Engineer: Which surface of the target does this nanobody cover?

Analyst: Mainly an acidic loop and the neighbouring strands of a DUF3768 domain-containing protein from Hyphomicrobiales. The structures and binding outcomes here are all computed, not measured.

Engineer: The target sequence is MSNDPAIVAKIRELNDQLRTTATGGKIVIVGALSGQPLSEHAAALSHVRRFDKFDEGNDPYGEHDFGAFEIDGQRYHWKIDYFALDEMSGSEHPEDPNVTVRVLSIYYAEDQ

The starting nanobody is EVQLVESGGGLVQAGGSLRLSCVASGINIGNNVMAWYRQPPGNERDWVATIRDGRTRAADSVKGRFTVSRDNAKNTLYLQMNSLEPEDTATYYCWDANYEIWGQGTLVTVSS

Computed backbone of the complex, before any changes:
């Protein structure tokens, strides 16, 4: 993570691109949600694409890399993780897509 | 049932200190993104500080004076408030971003 506003803005831009357009990284559905019907996957993906509830309480670093939402009483999380190209460790430069594998995971809140 | 219960508020003179507690039940607060907010009398609820992934960020108005922390063994979030000023008078709320749930609040009154 970085305190540099320009670096944070770049990370946020890349994260928003992945979330809203499904480009620039991987989107995976994990945990118990992965075994649910495609209609539930589609609904969850739609909510993630439209997610805009960022503030300092849930997004203190301004990266737009986490959110929670609810559909019909079921609570979901989405989260973006930044891996090095080998996908075995974290990226040291999340702002640089040439050295980062960006992964957005969607899952039930109870699955963490 | 998931609940957050704040305590530790009260009347304190300017320059004094208080520590607020927020005890969670029904969930483990673990690595949840958690925050303190405050609502001054007659005003909107404002962000105070957030803890995420062992790191913290605080609003400029309280930076250096307030410290958020947590004790996972006690399932409790804390707000250490030092060098209190009358402008810090507010109802302080604990918030869990993962469950999007608020506590009931605890009143802090700072007299001059």

Analyst: Numbering runs sequentially along each chain, not by an antibody scheme. Changes are always in the binder, and each mutant is compared with the baseline, the best design so far.

Engineer: Is N to S at position 31, in CDR1, expected to enhance or reduce affinity?

Analyst: Expected to do neither. N31 has no steady contact, while serine hydrogen-bonds to target Q112, and binder Y99 gains contact with target A109. Bonds at an exposed edge may be worth little, since water competes for them. N31 stays.

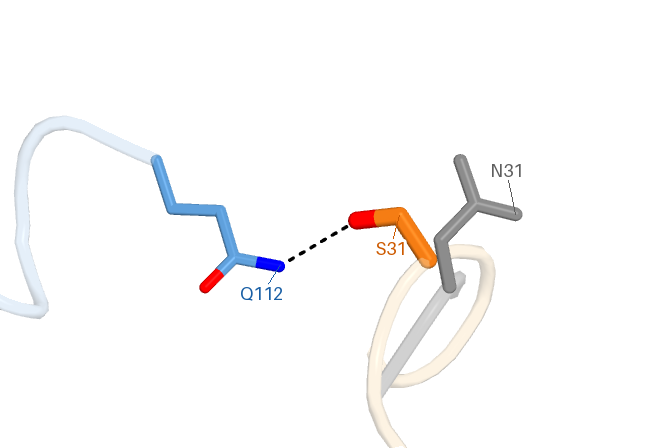
N to S at position 31 near target Q112, with the old side chain gray, the new one orange and target residues blue. In every panel, a dashed line is a polar contact in that particular model; the discussion ignores those that don't recur across predictions.

Engineer: Describe the effect on predicted affinity of N to I at position 98, in CDR3.

Analyst: Predicted affinity falls sharply, and no reliable complex emerges. N98 lies against target F66 and H77, with a backbone hydrogen bond to H77. A branched, nonpolar side chain may fit poorly there.

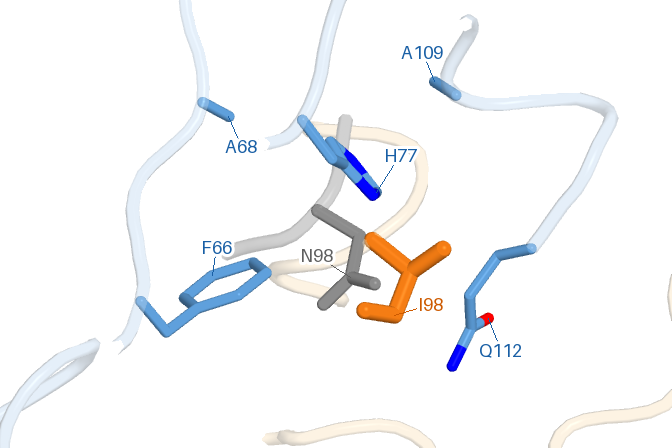
N to I at position 98, with target F66, H77 and Q112.

Engineer: Statement: T to V at position 50, in CDR2, would impair recognition of the target. True?

Analyst: True, predicted recognition is badly impaired, with no convincing binding arrangement. T50 hydrogen-bonds to the backbone of target E56 and G57 and rests on P60. Valine has nearly the same shape but no hydroxyl, which suggests that group matters.

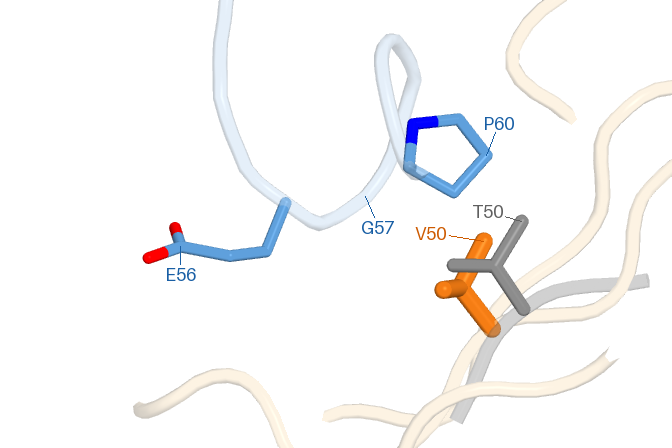
T to V at position 50, with target E56, G57 and P60.

Engineer: Tell me plainly whether V to I at position 33, in CDR1, with Y to W at position 99, in CDR3, helps or harms binding.

Analyst: The pair is predicted to help greatly and becomes the baseline. I33 touches target N58 and F66, as valine does. W99 keeps the contact and backbone bond with target R75, and its larger ring also reaches A109 and E110. Binder A35 and T50 lose their contacts with target G57. Fuller packing may explain the gain, but neither change can be credited alone.

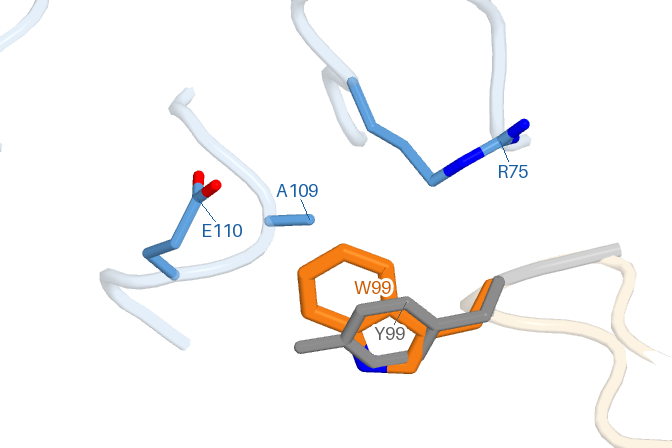
Y to W at position 99, with target R75, A109 and E110.

Engineer: Imagine a mutant differing only by R to K at position 57, in CDR2. How would its affinity compare?

Analyst: Predicted affinity is comparable. Lysine preserves the packing and hydrogen bond to target P60 and adds contact with Y61, while binder R52 and R55 each lose an interaction with Y61. Either long, basic side chain seems adequate, and R57 stays.

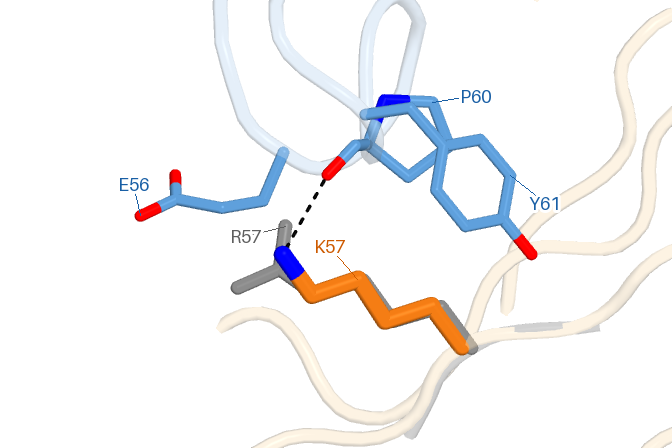
R to K at position 57, with target E56, P60 and Y61.

Engineer: Are I to V at position 33 and T to A at position 50 together expected to enhance or reduce affinity?

Analyst: Expected to reduce it greatly, leaving no dependable model of the complex. I33 loses some bulk against target N58 and F66, and position 50 loses the hydroxyl that bonds to target E56. The starting design tolerates V33, so I suspect the alanine, though this mutant doesn't separate them.

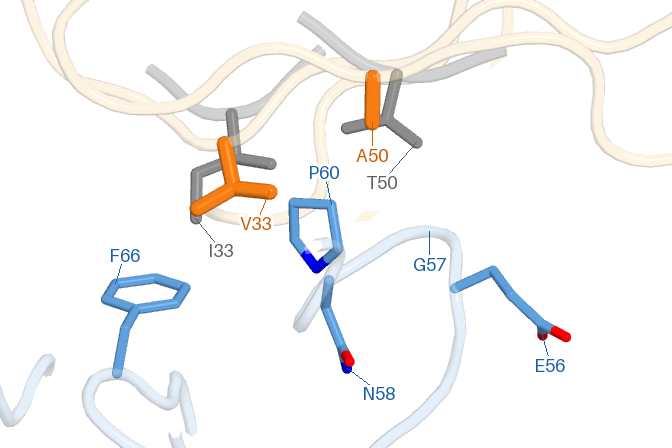
I to V at position 33 and T to A at position 50, with target E56, N58, P60 and F66.

Engineer: What happens to predicted affinity with R to N at position 57?

Analyst: It falls. Asparagine still bonds to the backbone of target P60 but no longer packs against that residue, and binder T56 loses its backbone bond to target Y61. Arginine's length, or its charge near an acidic loop, probably contributes.

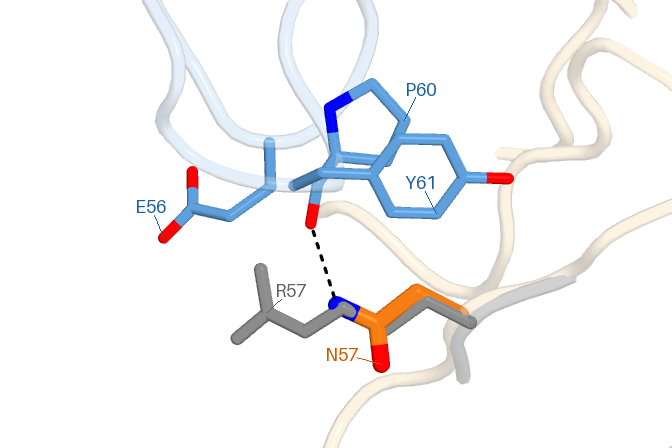
R to N at position 57, with target E56, P60 and Y61.

Engineer: Statement: A to R at position 97, in CDR3, would impair recognition. True?

Analyst: True, and severely so in the prediction, which finds no trustworthy complex. A97 sits against target N58, where there is probably no room for arginine, however acidic the loop.

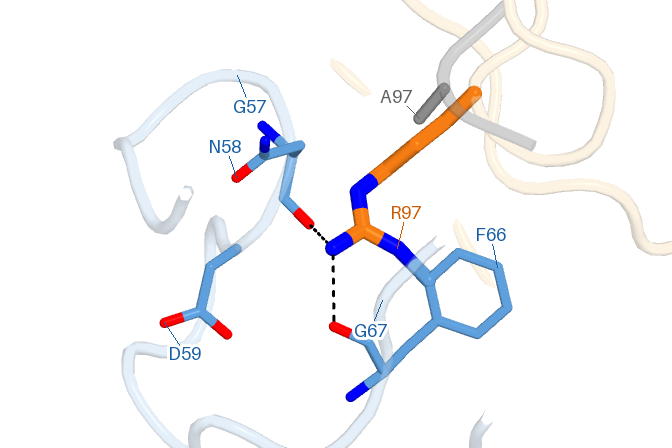
A to R at position 97, with target G57, N58 and F66.

Engineer: Plainly, does R to K at position 52, in CDR2, help or harm?

Analyst: It helps predicted binding and joins the baseline. Lysine retains the salt bridge to target D65 and the packing on P60 and Y61, and a backbone bond to Y61 appears. Binder T50 regains its bond to target G57. The slimmer side chain may let the loop settle better, although binder D53 now sits near the like-charged target D65.

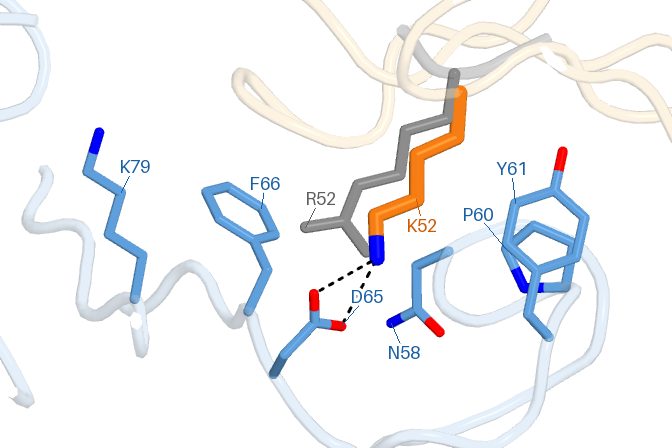
R to K at position 52, with target P60, Y61 and D65.

Engineer: Imagine R to K at position 57 on this new baseline. How would affinity compare?

Analyst: Roughly unchanged in the prediction. Lysine again keeps the interactions with target P60 and adds Y61, while binder R55 loses its backbone bond to Y61. It looks like an even trade, so R57 remains.

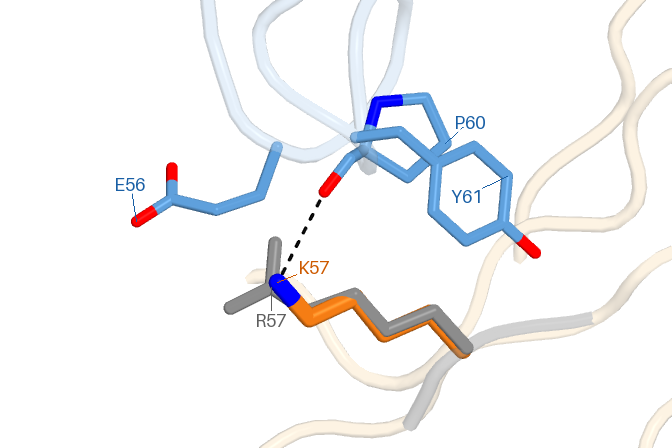
R to K at position 57, with target E56, P60 and Y61.

Engineer: Is W to Y at position 95, in CDR3, expected to enhance or reduce affinity?

Analyst: Expected to enhance it, and Y95 is carried forward. Tryptophan lies against target G57 and N58, whereas tyrosine only grazes G57, and binder T50 loses its bond to G57. The contacts don't explain this gain.

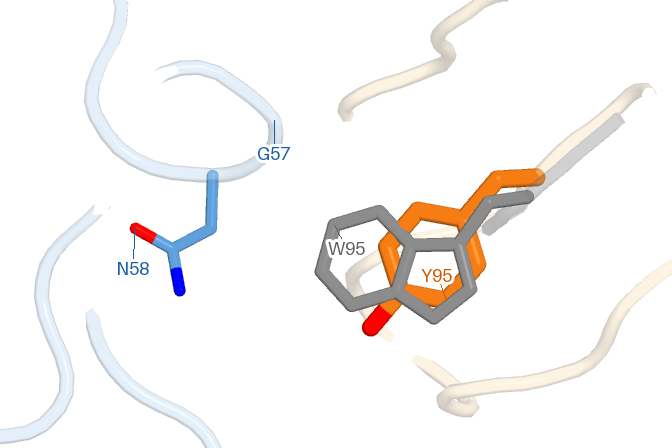
W to Y at position 95, with target G57 and N58.

Engineer: Describe how predicted affinity responds to R to F at position 57 with Y to S at position 95.

Analyst: It falls steeply. Phenylalanine lies against target P60 and Y61 but cannot make arginine's hydrogen bond, and S95 has no lasting contact. Despite some new contacts, binder I33 loses target N58, binder Y37 stops packing on target G57, and binder W47 loses its bond to target E56. The grip on the loop seems to shift, and either change could be responsible.

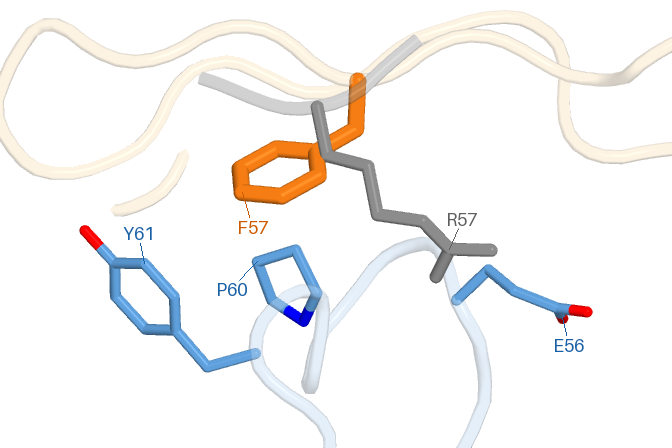
R to F at position 57, with target E56, P60 and Y61.

Engineer: Statement: T to F at position 50 would impair recognition. True?

Analyst: True, predicted recognition suffers heavily, and no credible complex forms. Phenylalanine removes the hydroxyl that bonds to target E56 and probably crowds P60. Like valine and alanine, it offers the target backbone no polar partner.

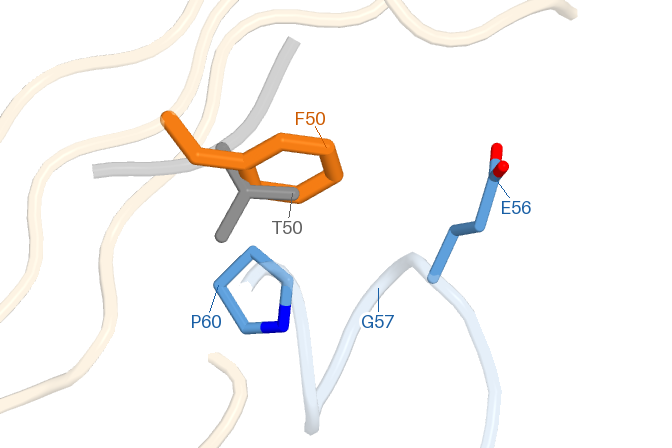
T to F at position 50, with target E56, G57 and P60.

Engineer: Tell me whether K to R at position 52 with A to G at position 97 helps or harms.

Analyst: The pair harms predicted binding. Arginine makes the same contacts as lysine, but glycine gives up the packing on target N58 and only brushes G57, F66 and A68. Binder W47 also loses its bond to target E56. Undoing an earlier gain and removing alanine's methyl group could both contribute.

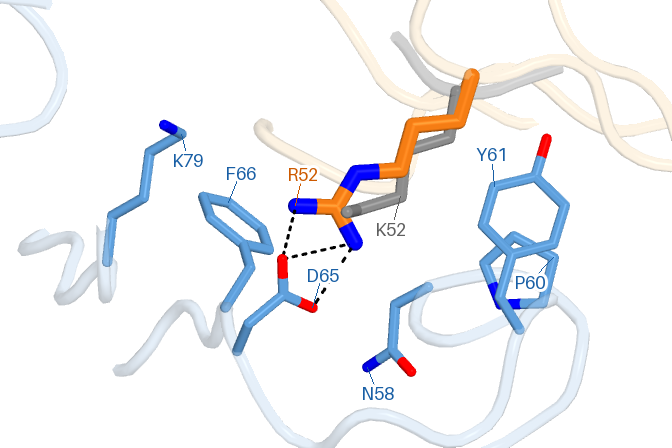
K to R at position 52, with target P60, Y61 and D65.

Engineer: Imagine only E to N at position 100, in CDR3. How would affinity compare?

Analyst: Predicted affinity is about the same. E100 forms a salt bridge with target R75, and asparagine makes no steady contact. That bridge is perhaps too exposed to add much. The baseline keeps E100.

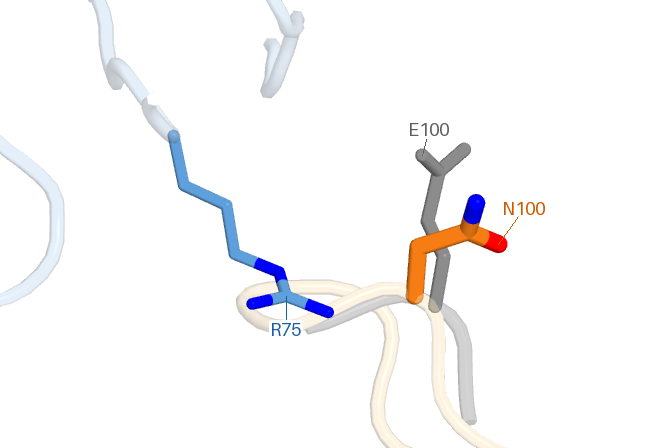
E to N at position 100, with target R75.

Engineer: Is R to Y at position 57 expected to enhance or reduce affinity?

Analyst: Expected to reduce it. The ring rests on target P60 and Y61, but the bond to the P60 backbone disappears, as does the bond from binder T56 to Y61. Together with the asparagine and lysine mutants, this suggests the position favors both packing and hydrogen bonding from a long, basic side chain.

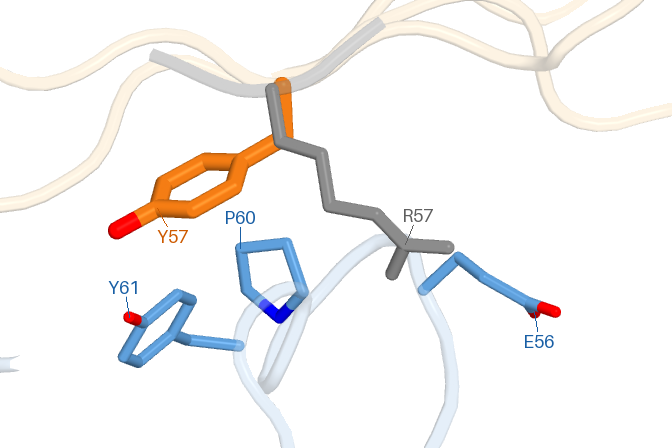
R to Y at position 57, with target E56, P60 and Y61.

Engineer: Describe predicted affinity after K to D at position 52 and T to D at position 56, both in CDR2.

Analyst: It drops sharply. D52 loses the salt bridge to target D65 and the contacts with Y61, and scarcely reaches P60. Position 56 keeps its backbone bond to Y61. The lost bridge and added negative charge beside an acidic loop are plausible causes, though the changes aren't separated.

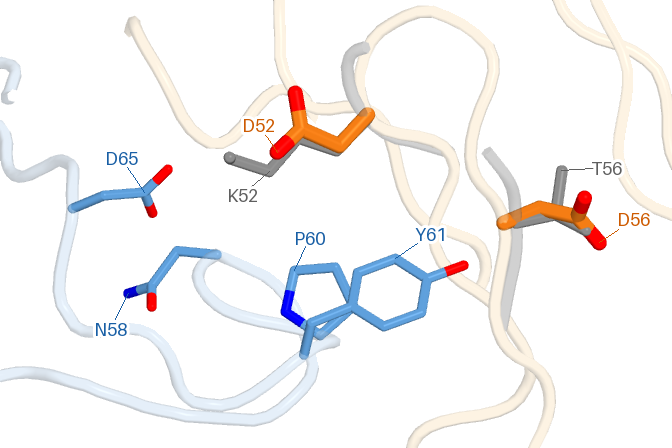
K to D at position 52 and T to D at position 56, with target P60, Y61 and D65.

Engineer: Statement: N to H at position 98 would impair recognition. True?

Analyst: Not true; predicted recognition stays steady. Histidine keeps the packing on target F66 and H77 and the backbone bond to H77, losing only a hydrogen bond to Q112. Unlike isoleucine, it ends in a flat, polar group, which may be what fits here. N98 stays.

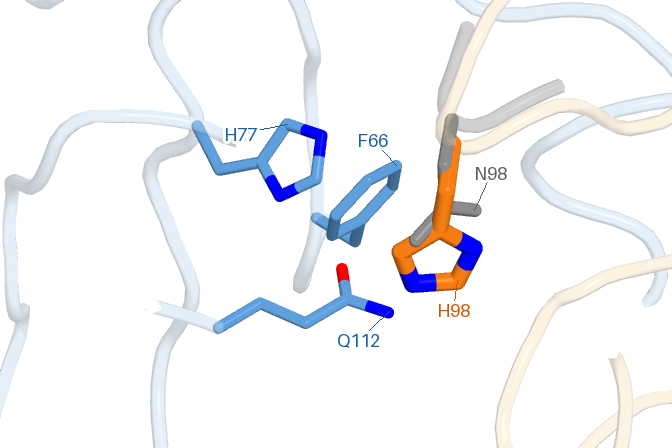
N to H at position 98, with target F66, H77 and Q112.

Engineer: Plainly, does I to L at position 33 help or harm?

Analyst: It harms predicted binding greatly. Leucine still touches target N58 and F66, and a few contacts appear elsewhere, including a bond from binder Y37 to target D55. But binder K52 and R55 both lose their backbone bonds to target Y61. Leucine branches farther out than isoleucine or valine and may displace CDR2, although the contacts only partly explain so large a loss.

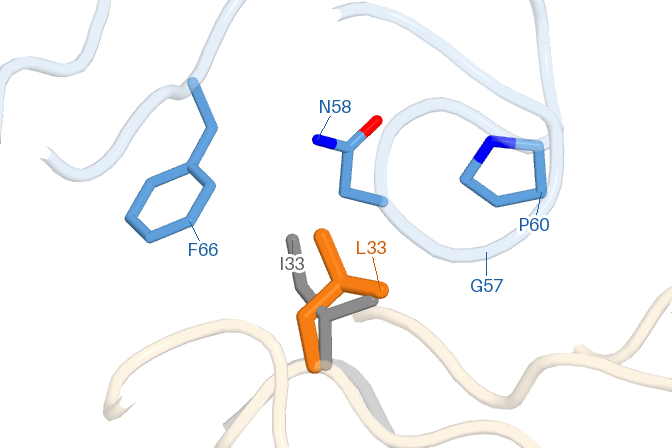
I to L at position 33, with target N58, P60 and F66.

Engineer: Which design is best overall?

Analyst: The one carrying I33, K52, Y95 and W99. Its interface is modelled with confidence, and it is predicted to bind far better than the start.

Its sequence is EVQLVESGGGLVQAGGSLRLSCVASGINIGNNIMAWYRQPPGNERDWVATIKDGRTRAADSVKGRFTVSRDNAKNTLYLQMNSLEPEDTATYYCYDANWEIWGQGTLVTVSS

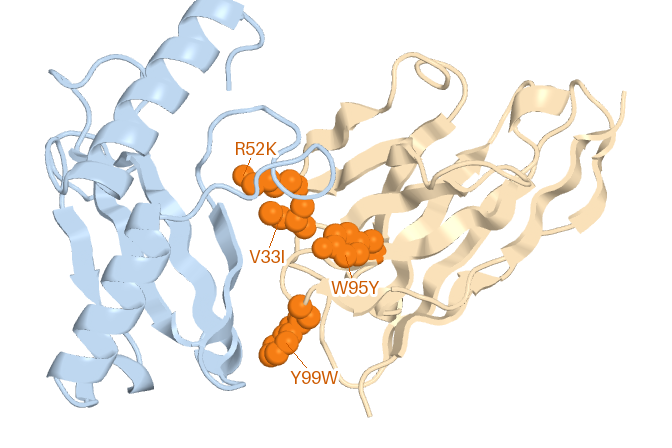
The final complex, with the target pale blue, the binder pale orange and side chains that differ from the start as orange spheres.

Engineer: So what does this target want from a binder?

Analyst: The predictions favor a close fit around the target loop from E56 to D65. Binder T50 supplies a small hydroxyl-bearing side chain to its backbone, supported by framework Y37 and W47. Binder position 52 favors lysine facing target D65, and position 57 favors arginine or lysine along target P60.

Around target N58 and F66, the predictions favor a beta-branched residue at binder position 33, alanine at 97, and asparagine or histidine at 98. Tyrosine is preferred to tryptophan at 95. Binder W99 covers target R75, A109 and E110, though its predicted benefit is shared with I33. Binder positions 31 and 100 appear more forgiving.

They disfavor nonpolar replacements at binder position 50, leucine at 33, arginine at 97, isoleucine at 98, short or aromatic side chains at 57, and paired acidic residues at 52 and 56.